# Reading an antibody interface on PurS, one swap at a time

The most distinctive feature of this site is an aspartate near the end of a target helix, a negative charge beside a loop rich in proline and isoleucine. A binder here has to satisfy a charge and cover a greasy surface at once. The target is the PurS subunit of phosphoribosylformylglycinamidine synthase from Synergistales, part of an enzyme in purine biosynthesis. Every structure here, and every rise, fall or standstill in binding, is a computed estimate, not a laboratory measurement.

Target sequence: MLRHVHVFVQLKEGVLDIQGKTVANSLVSLGHDSLGSAKVGKYIQLWIEADSAAGARKEAEQMCDDLLVNPIIEQYRIEVEGE

Starting antibody, VH then VL: VH: QVQLQQSGAELVKPGASVKLSCKASGYTFTSNHIYWVKQRPGQGLEWIGEINLERGIANFNEKFKSKATLTVDKSSSTAYMQLSSLTSEDSAVYYCTRISSSTYWGQGTLVTVSA VL: DIQMTQSPASLSVSVGETVTITCRASENIGINLAWYQQKQGKSPQLLVYAADVLADGVPSRFSGSGSGTQYSLKINSLQSEDFGSYYCQHLENRVLTFGGGTKLEIK

Predicted structure:
């Protein structure tokens, strides 16, 4: 069964978010003066063949460890549909 | 606390092979990568390759593909690096390391290749 | 593969001076650059990651900066314990790269 997995990747706390700062500066220059800050991350959707939601989660964690997440600068959260 | 304990110094002859070990402790995840780094006397740091402690899948610097073989013993959380066809250019300190925002290094293993 | 060009290769300085070491990446690596210190006979130790974030316990006289392809490590008011070698480092997709190193020697 293909299981739909949501992976949310963001920079670790304290890490400079260049894209977030650029977005925030641009929005303020467009008149959105109430904006304090912005953070930009990655949202990755995976469809993983697995017998269980727990199995899909474990596979997604291995994909993060192998490729999707840089352990120096990023952190992640996983949500599996139907969990 | 994560620790990496490396095997002791090696004195070996040219043409021989040597197998170095790096034992990880204080870590409960099974999906960790161990990186191997070479440092010749008075020289810089050079990446050799890495291996996943859980899955045993390795990735190499192209320069070292024919020199180094990486394996793991999952039951003891130990990574191994075998260096083959040793020459004087292989005389170095070899480190293992786990790299994140909280990086951990082994103490290094000195390999001396002497005729 | 990404190449890291570090300069200077060596530097003789006195205690109390300010030092800047640079690192150039062969392609855009964003903020994904770290700095290591290695004292003679010891394993390398992390100083800075993510270009400008100090690792735990690192004195505030150390600072990192840069993004894209150009990075610097600055040491203000150099102390006697700061002599040794310094390396920039990049890790992406399980490929680990170091700069050539900078040996910081007492004048």
């Amino acid at each position: 069964m293909l299981r739909h997995v949501h992976v949310f990747v963001q920079l670790k706390e304290g890490v400079l978010d260049i894209q977030g700062k650029t977005v925030a500066n641009s929005l303020v220059s467009l008149g959105h003066d109430s904006l304090g800050s912005a953070k930009v991350g990655k949202y990755i959707q995976l469809w993983i063949e697995a017998d269980s939601a727990a199995g899909a989660r474990k596979e997604a964690e291995q994909m993060c460890d192998d490729l999707l997440v840089n352990p120096i600068i990023e952190q992640y959260r996983i949500e599996v549909e139907g969990e | 606390q994560v620790q990496l304990q490396q095997s002791g110094a090696e004195l070996v002859k040219p043409g021989a092979s040597v197998k170095l070990s790096c034992k990880a402790s204080g870590y409960t995840f099974t999906s960790n990568h161990i990186y191997w780094v070479k440092q010749r006397p008075g020289q810089g740091l050079e990446w050799i390759g890495e291996i996943n402690l859980e899955r045993g899948i390795a990735n190499f610097n192209e320069k070292f593909k024919s020199k180094a073989t990486l394996t793991v013993d999952k039951s003891s959380s130990t990574a191994y690096m075998q260096l083959s066809s040793l020459t004087s250019e292989d005389s170095a300190v070899y480190y293992c390391t786990r790299i994140s925002s909280s990086t951990y290094w082994g103490q290094g293993t000195l390999v001396t290749v002497s005729a | 593969d990404i190449q890291m060009t570090q300069s200077p290769a060596s530097l003789s300085v006195s205690v109390g001076e300010t030092v800047t070491i640079t690192c150039r990446a062969s392609e855009n690596i964003g903020i994904n650059l770290a700095w290591y210190q290695q004292k003679q006979g010891k394993s390398p130790q992390l100083l800075v990651y993510a270009a400008d974030v100090l690792a735990d316990g690192v004195p505030s006289r150390f600072s990192g900066s840069g993004s894209g392809t150009q990075y610097s490590l600055k040491i203000n008011s150099l102390q006697s314990e700061d002599f040794g070698s310094y390396y920039c480092q990049h890790l992406e997709n399980r490929v680990l790269t170091f700069g050539g190193g900078t040996k910081l020697e007492i004048k």

Residues are numbered sequentially along each chain as shown. The aspartate is target Asp66. In the starting model, VH Arg55 forms a salt bridge with it and packs on target Gln62, VH His33 hydrogen-bonds to it, and the side chain of VL Arg94 hydrogen-bonds to its backbone. VH Ile99, VL Leu91 and VL Tyr49 cover target Ile72, while VL Ile31 and VL Ala50 rest on target Ile18 and Val15.

## The Asp66 corner and the loops around it

The first step makes four VH swaps: serine 31 to histidine, arginine 55 to lysine, serine 100 to glycine and serine 101 to tyrosine. Predicted binding is greatly reduced, so the starting design stays the best design so far. Before the swaps, VH Ser100 packs on target Pro71 and VH Ser101 hydrogen-bonds to target Lys12; afterwards the model offers no placement to trust. Lysine keeps the positive charge of Arg55, so loss of charge can't be the explanation there, and the four effects can't be separated.

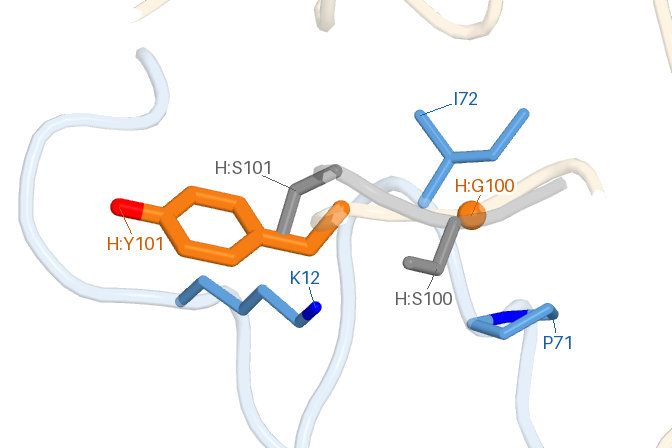
VH serine 101 to tyrosine and serine 100 to glycine, near target Lys12, Pro71 and Ile72, with the old side chains in gray, the new in orange and the target's residues in blue. Throughout, dashed lines are the polar contacts of just the one model drawn; the discussion ignores those that don't recur across predictions.

The next step combines VH serine 100 to tyrosine with VL leucine 91 to glutamine and VL arginine 94 to glutamate. Predicted binding is reduced, and the starting design stands. VL Leu91 had packed on target Ile72 while its backbone hydrogen-bonded to target Asn70, and VL Arg94 had sat against Asp66. None of these contacts can be confirmed in the variant. A likely contributor is the glutamate, which puts a negative charge where the target already has one.

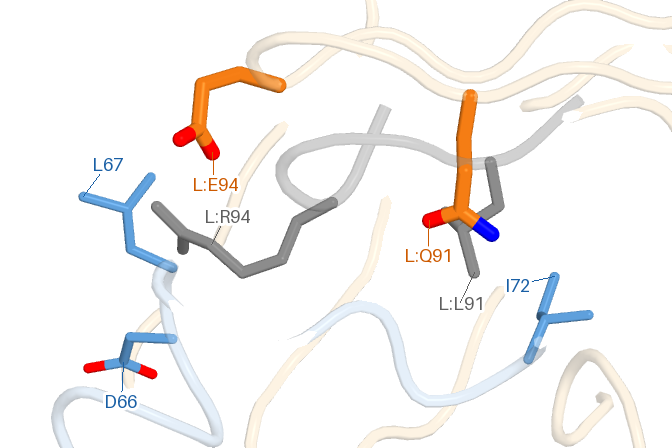
VL leucine 91 to glutamine and arginine 94 to glutamate, shown with target Asp66, Leu67 and Ile72.

Step three pairs VH arginine 55 to proline with VL aspartate 52 to tyrosine and VL leucine 91 to lysine. Predicted binding is greatly reduced, and nothing is carried forward. Proline has no charge to offer Asp66, and lysine sets a charged group beside apolar Ile72, so both probably hurt. VL Asp52 had only grazed target Leu16, and the model doesn't settle what the tyrosine does there.

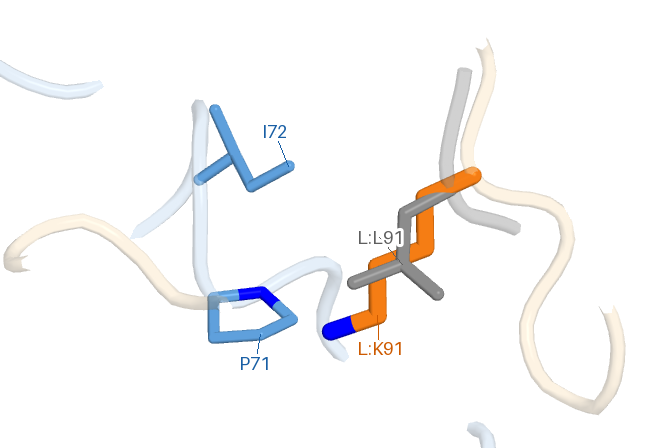
VL leucine 91 to lysine, shown with target Pro71 and Ile72.

In step four, VH asparagine 32 becomes glycine, VH arginine 55 becomes lysine, VH isoleucine 99 becomes leucine and VL aspartate 52 becomes tyrosine. Predicted binding is reduced, leaving the starting design in place. VH Asn32 had made only slight contact with target Asp65, whereas VH Ile99 had packed on Ile72. Leucine is about as greasy as isoleucine, so polarity does not explain the result, and the variant's uncertain pose gives no further clue.

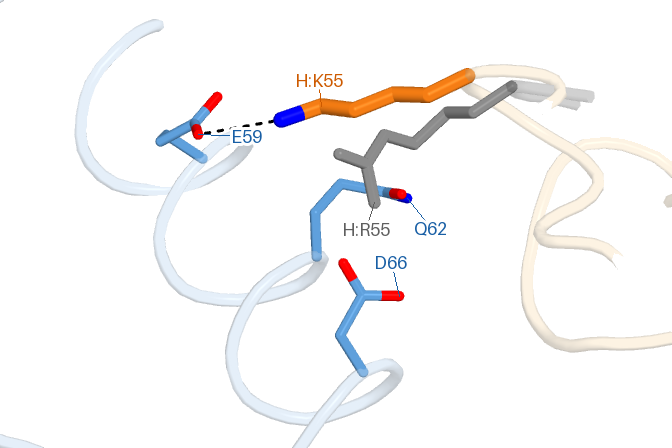
VH arginine 55 to lysine, shown with target Glu59, Gln62 and Asp66.

Step five stays in VH: histidine 33 to asparagine, isoleucine 99 to tyrosine and serine 100 to asparagine. Predicted binding is greatly reduced, and the best design so far is still the starting one. The swaps replace the residues that had met Asp66, Ile72 and Pro71 respectively, and the model can't place their successors reliably. Asparagine can still hydrogen-bond, so the loss at position 33 is not simply a loss of polarity. The three swaps share the blame.

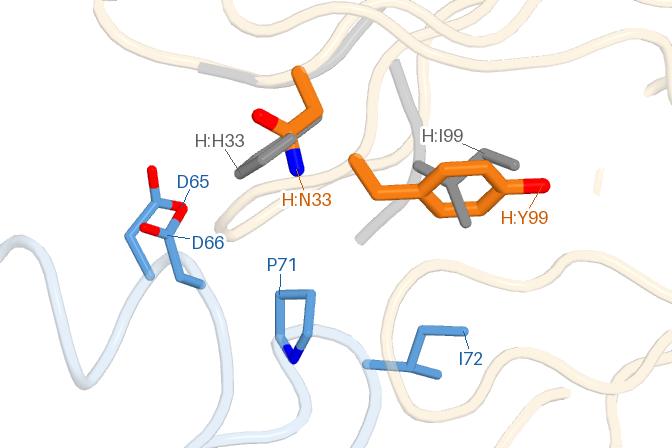
VH histidine 33 to asparagine and isoleucine 99 to tyrosine, shown with target Asp65, Asp66, Pro71 and Ile72.

## The second VL loop and its surroundings

Step six joins VH serine 31 to alanine with three VL swaps: alanine 50 to leucine, valine 53 to aspartate and arginine 94 to proline. Predicted binding is greatly reduced, and all four are dropped. VL Ala50 had packed on target Val15, and VL Val53 had lightly touched Gly14 and Val15. Proline also removes the side chain that had hydrogen-bonded to the backbone of Asp66, which probably contributes, though no swap is isolated.

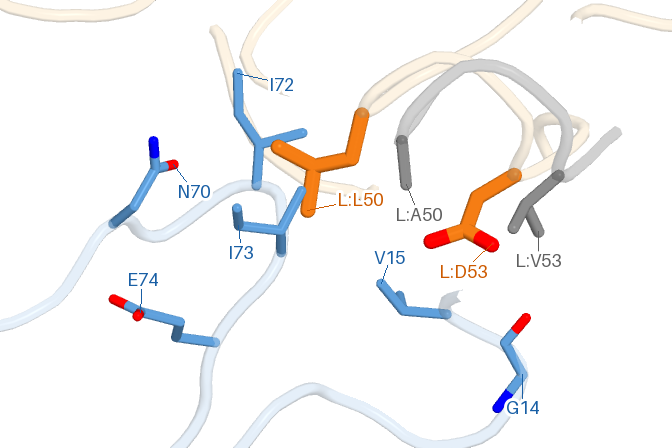
VL alanine 50 to leucine and valine 53 to aspartate, shown with target Gly14, Val15, Asn70, Ile72, Ile73 and Glu74.

Step seven takes VH arginine 55 to lysine and serine 100 to alanine, along with VL tyrosine 49 to glutamate and aspartate 52 to leucine. Predicted binding is greatly reduced, so the starting design holds. VL Tyr49 had packed on Ile72. An acidic side chain is a poor match for that greasy neighbor, a plausible part of the loss, but the new contacts remain unresolved.

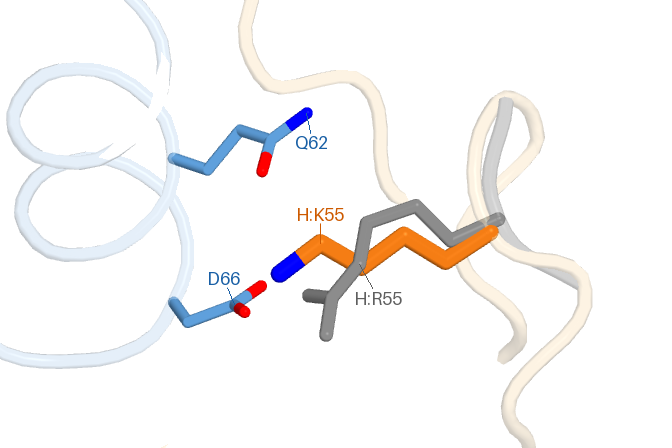
VH arginine 55 to lysine, shown with target Gln62 and Asp66.

Step eight brings VH histidine 33 to lysine, arginine 55 to phenylalanine and serine 100 to asparagine. Predicted binding is greatly reduced, and the starting design remains the reference. The swaps move a positive charge to position 33 and remove the one at 55, so the salt bridge from Arg55 to Asp66 is no longer possible. The new lysine evidently does not make up for it in the prediction, although no dependable pose shows why.

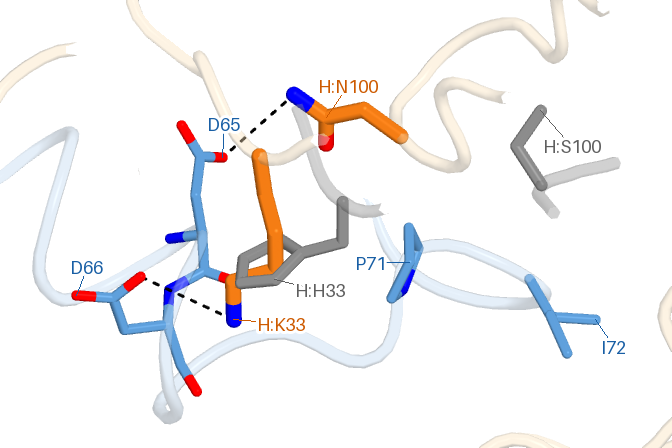
VH histidine 33 to lysine and serine 100 to asparagine, shown with target Asp65, Asp66, Pro71 and Ile72.

Step nine is a single swap, VL alanine 51 to methionine. Predicted binding is improved, and the methionine is carried forward. VL Ala51 had no steady contact with the target; Met51 just reaches Leu16, a small greasy touch that may help. Elsewhere VH Ser31 gains a hydrogen bond to Asp65, while VL Asn32 no longer packs on target Ile73.

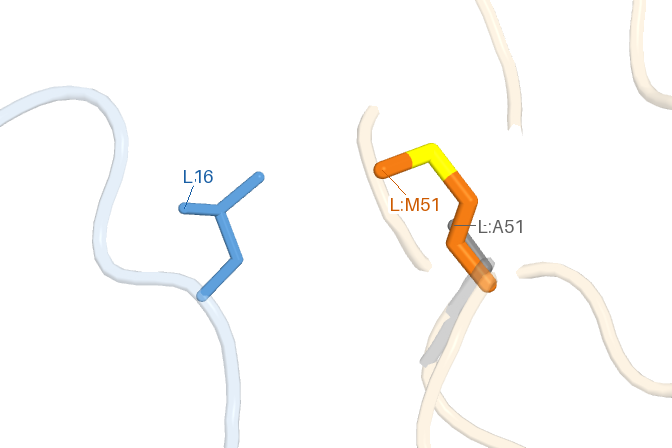
VL alanine 51 to methionine, shown with target Leu16.

## The greasy surface under VL

Step ten makes four VL swaps on that design: isoleucine 31 to valine, asparagine 32 to methionine, leucine 91 to phenylalanine and glutamate 92 to aspartate. Predicted binding is improved, and all four join the best design so far. Val31 keeps the contacts of Ile31 with Leu16, Ile18 and Ile73. Met32 trades a hydrogen bond to Asn70 for packing on Ile73, and Phe91 keeps its backbone hydrogen bond to Asn70 while spreading over Asn70, Pro71 and Ile72. Asp92 now brushes Asn70. The gain probably reflects more greasy contact, even though VH Glu54 loses a salt bridge to target Lys58 and VH Ser100 loosens from Pro71.

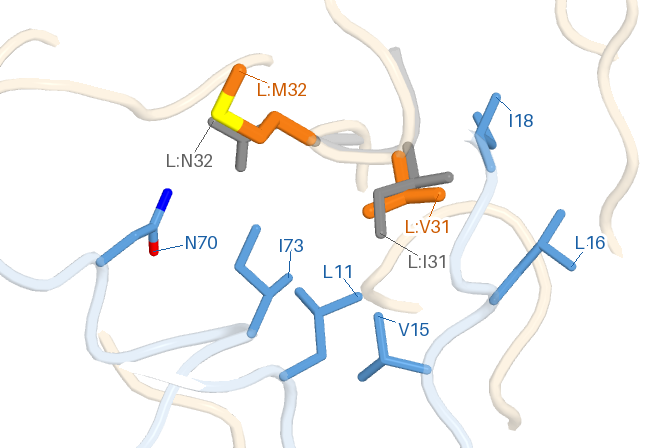
VL isoleucine 31 to valine and asparagine 32 to methionine, shown with target Leu11, Val15, Leu16, Ile18, Asn70 and Ile73.

## VH beside Lys12 and Asp65

Step eleven tests VH serine 101 to glutamate alone. Predicted binding is reduced, and serine stays. Ser101 had hydrogen-bonded to target Lys12; Glu101 only skims Lys12 and Pro71. An opposite charge near a lysine sounds attractive, but here it seems not to repay the lost hydrogen bond.

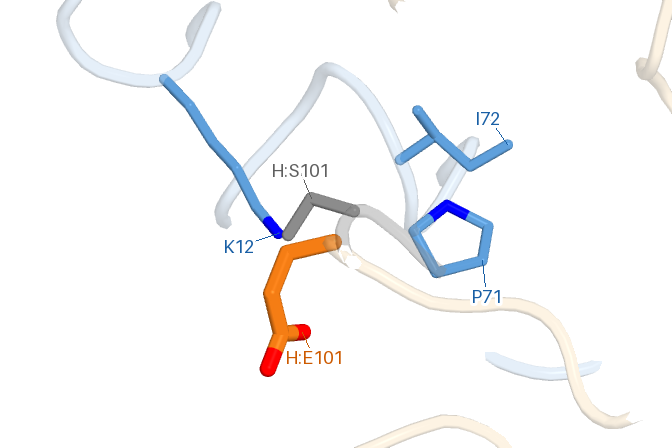
VH serine 101 to glutamate, shown with target Lys12, Pro71 and Ile72.

Step twelve tests VH serine 31 to histidine alone. Predicted binding is unchanged, and the swap is not kept. His31 holds the hydrogen bond to Asp65 and adds packing on Pro71. VH His33 shifts its hydrogen bond from Asp66 to Asp65, VH Asn52 gains one to Asp65, and those from the VH Asn32 backbone to Asp65 and from VH Ser101 to Lys12 disappear. The gains and losses may roughly cancel.

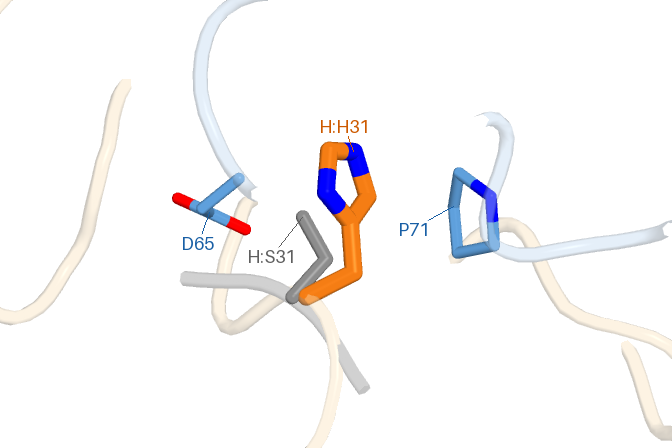
VH serine 31 to histidine, shown with target Asp65 and Pro71.

Step thirteen combines VH phenylalanine 29 to serine, serine 31 to histidine and serine 101 to aspartate. Predicted binding is improved, and all three are carried forward. His31 again hydrogen-bonds to Asp65 and packs on Pro71, while Asp101 gives up the hydrogen bond to Lys12 for light contact with Lys12 and Pro71. Position 29 has no steady target contact before or after. Since histidine 31 alone changed nothing, the gain must involve its partners or the combination, and the contacts don't show which.

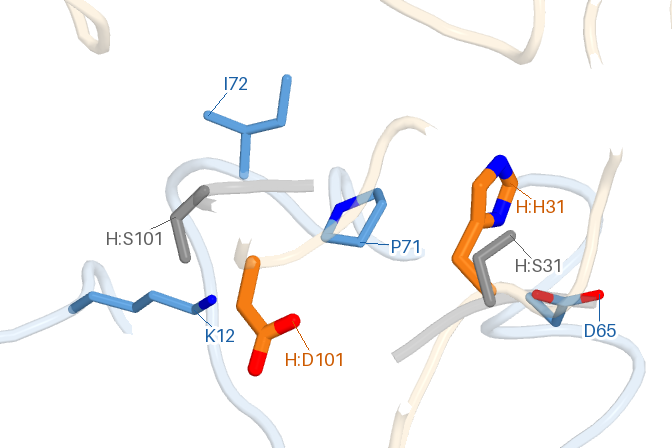
VH serine 31 to histidine and serine 101 to aspartate, shown with target Lys12, Asp65, Pro71 and Ile72.

## The VL pocket and the Asn70 loop

Step fourteen mixes VH arginine 55 to proline and serine 100 to lysine with VL valine 31 to tyrosine and arginine 94 to lysine. Predicted binding is greatly reduced, and the best design so far is untouched. Val31 had nestled against Leu16, Ile18 and Ile73; tyrosine is much bulkier and may not fit. The loss of Arg55's charge is another candidate, and the uncertain model can't divide the blame.

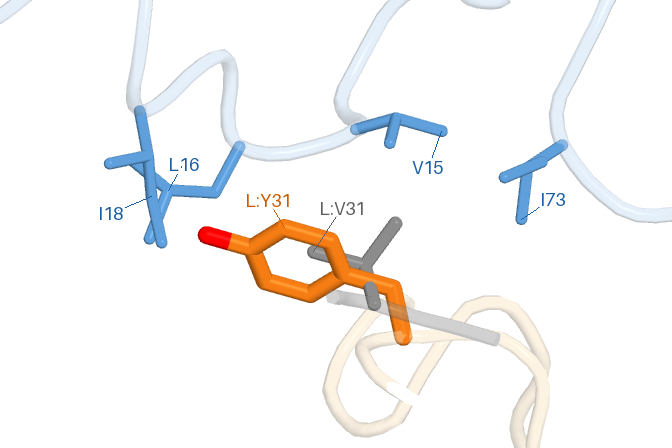
VL valine 31 to tyrosine, shown with target Val15, Leu16, Ile18 and Ile73.

Step fifteen swaps only VL valine 31 to leucine. Predicted binding is greatly reduced, so valine stays. Leu31 still reaches Leu16, Ile18 and Ile73, and Val15 too, but only lightly, and neighboring VL Met32 loses its packing on Ile73. The extra size probably disturbs a snug fit.

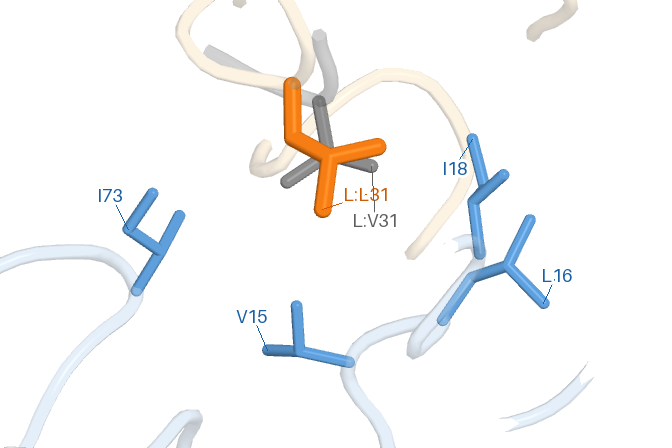
VL valine 31 to leucine, shown with target Val15, Leu16, Ile18 and Ile73.

Step sixteen swaps VL aspartate 92 to threonine. Predicted binding is reduced, and aspartate is retained. Both side chains touch Asn70 only lightly, so the contacts don't account for the difference.

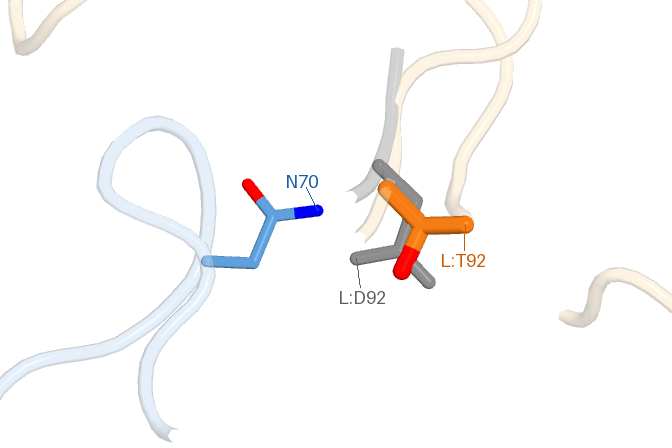
VL aspartate 92 to threonine, shown with target Asn70.

Step seventeen groups VH asparagine 32 to lysine with VL tyrosine 49 to isoleucine and phenylalanine 91 to aspartate. Predicted binding is greatly reduced, and none is kept. Phe91 had covered Asn70, Pro71 and Ile72; a charged aspartate is poorly suited to the greasy part of that surface, a likely share of the loss. The other two swaps may also matter.

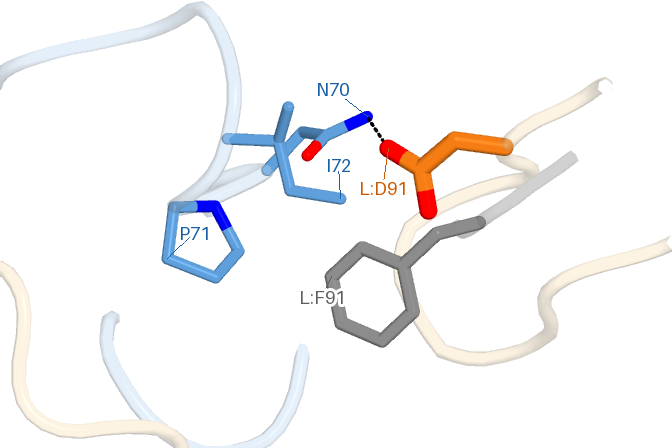
VL phenylalanine 91 to aspartate, shown with target Asn70, Pro71 and Ile72.

Step eighteen swaps VL glycine 30 to serine. Predicted binding is reduced, and glycine stays. Either residue makes the same faint contact with Ile18, so the cause isn't visible in the contacts.

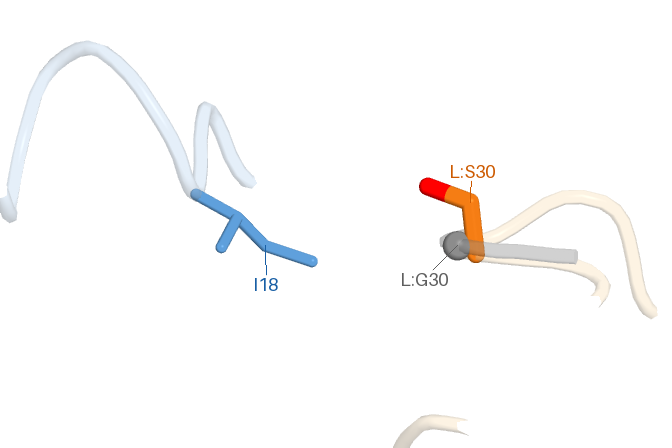
VL glycine 30 to serine, shown with target Ile18.

## The whole interface

The overall best is the design from step thirteen, with predicted binding greatly improved over the start. It carries VH Ser29, His31 and Asp101, and VL Val31, Met32, Met51, Phe91 and Asp92.

Final antibody, VH then VL: VH: QVQLQQSGAELVKPGASVKLSCKASGYTSTHNHIYWVKQRPGQGLEWIGEINLERGIANFNEKFKSKATLTVDKSSSTAYMQLSSLTSEDSAVYYCTRISDSTYWGQGTLVTVSA VL: DIQMTQSPASLSVSVGETVTITCRASENIGVMLAWYQQKQGKSPQLLVYAMDVLADGVPSRFSGSGSGTQYSLKINSLQSEDFGSYYCQHFDNRVLTFGGGTKLEIK

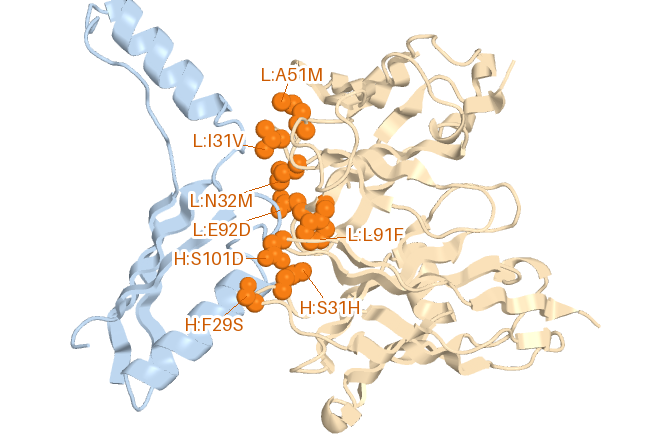
The whole final complex, with the target in pale blue, the binder in pale orange and the side chains that differ from the start as orange spheres.

## What this target wants from a binder

The predictions favor a binder that answers the acidic helix end with VH and covers the greasy loop with VL. At Asp66, they favor keeping arginine at VH 55 and VL 94. Every replacement tried at either position came with a reduction, lysine included, but always alongside other swaps. VH His33 and Asn52 add hydrogen bonds to Asp65, and histidine at VH 31 can join them, though alone it is neutral.

Over Pro71 and Ile72, VL 91 favors a large apolar side chain. Phenylalanine belongs to an improved group, while glutamine, lysine and aspartate all appear in reduced ones. VH Ile99 and VL Tyr49 cover Ile72 too, and no replacement tried there came with a gain, again only in mixed sets.

Against Leu16, Ile18 and Ile73, VL 31 favors compact valine. Leucine is the clearest warning, since it was tested alone and greatly reduced predicted binding. Methionine at VL 51 is the clearest single gain, and methionine at VL 32 adds apolar contact with Ile73 within an improved group.

Some preferences resist explanation. VL 30 favors glycine over serine, and VL 92 aspartate over threonine. At VH 101, glutamate alone is unfavorable, yet aspartate sits within an improved trio. What to avoid, then, is extra bulk at VL 31, polar or charged groups at VL 91, and giving up the arginines that face Asp66.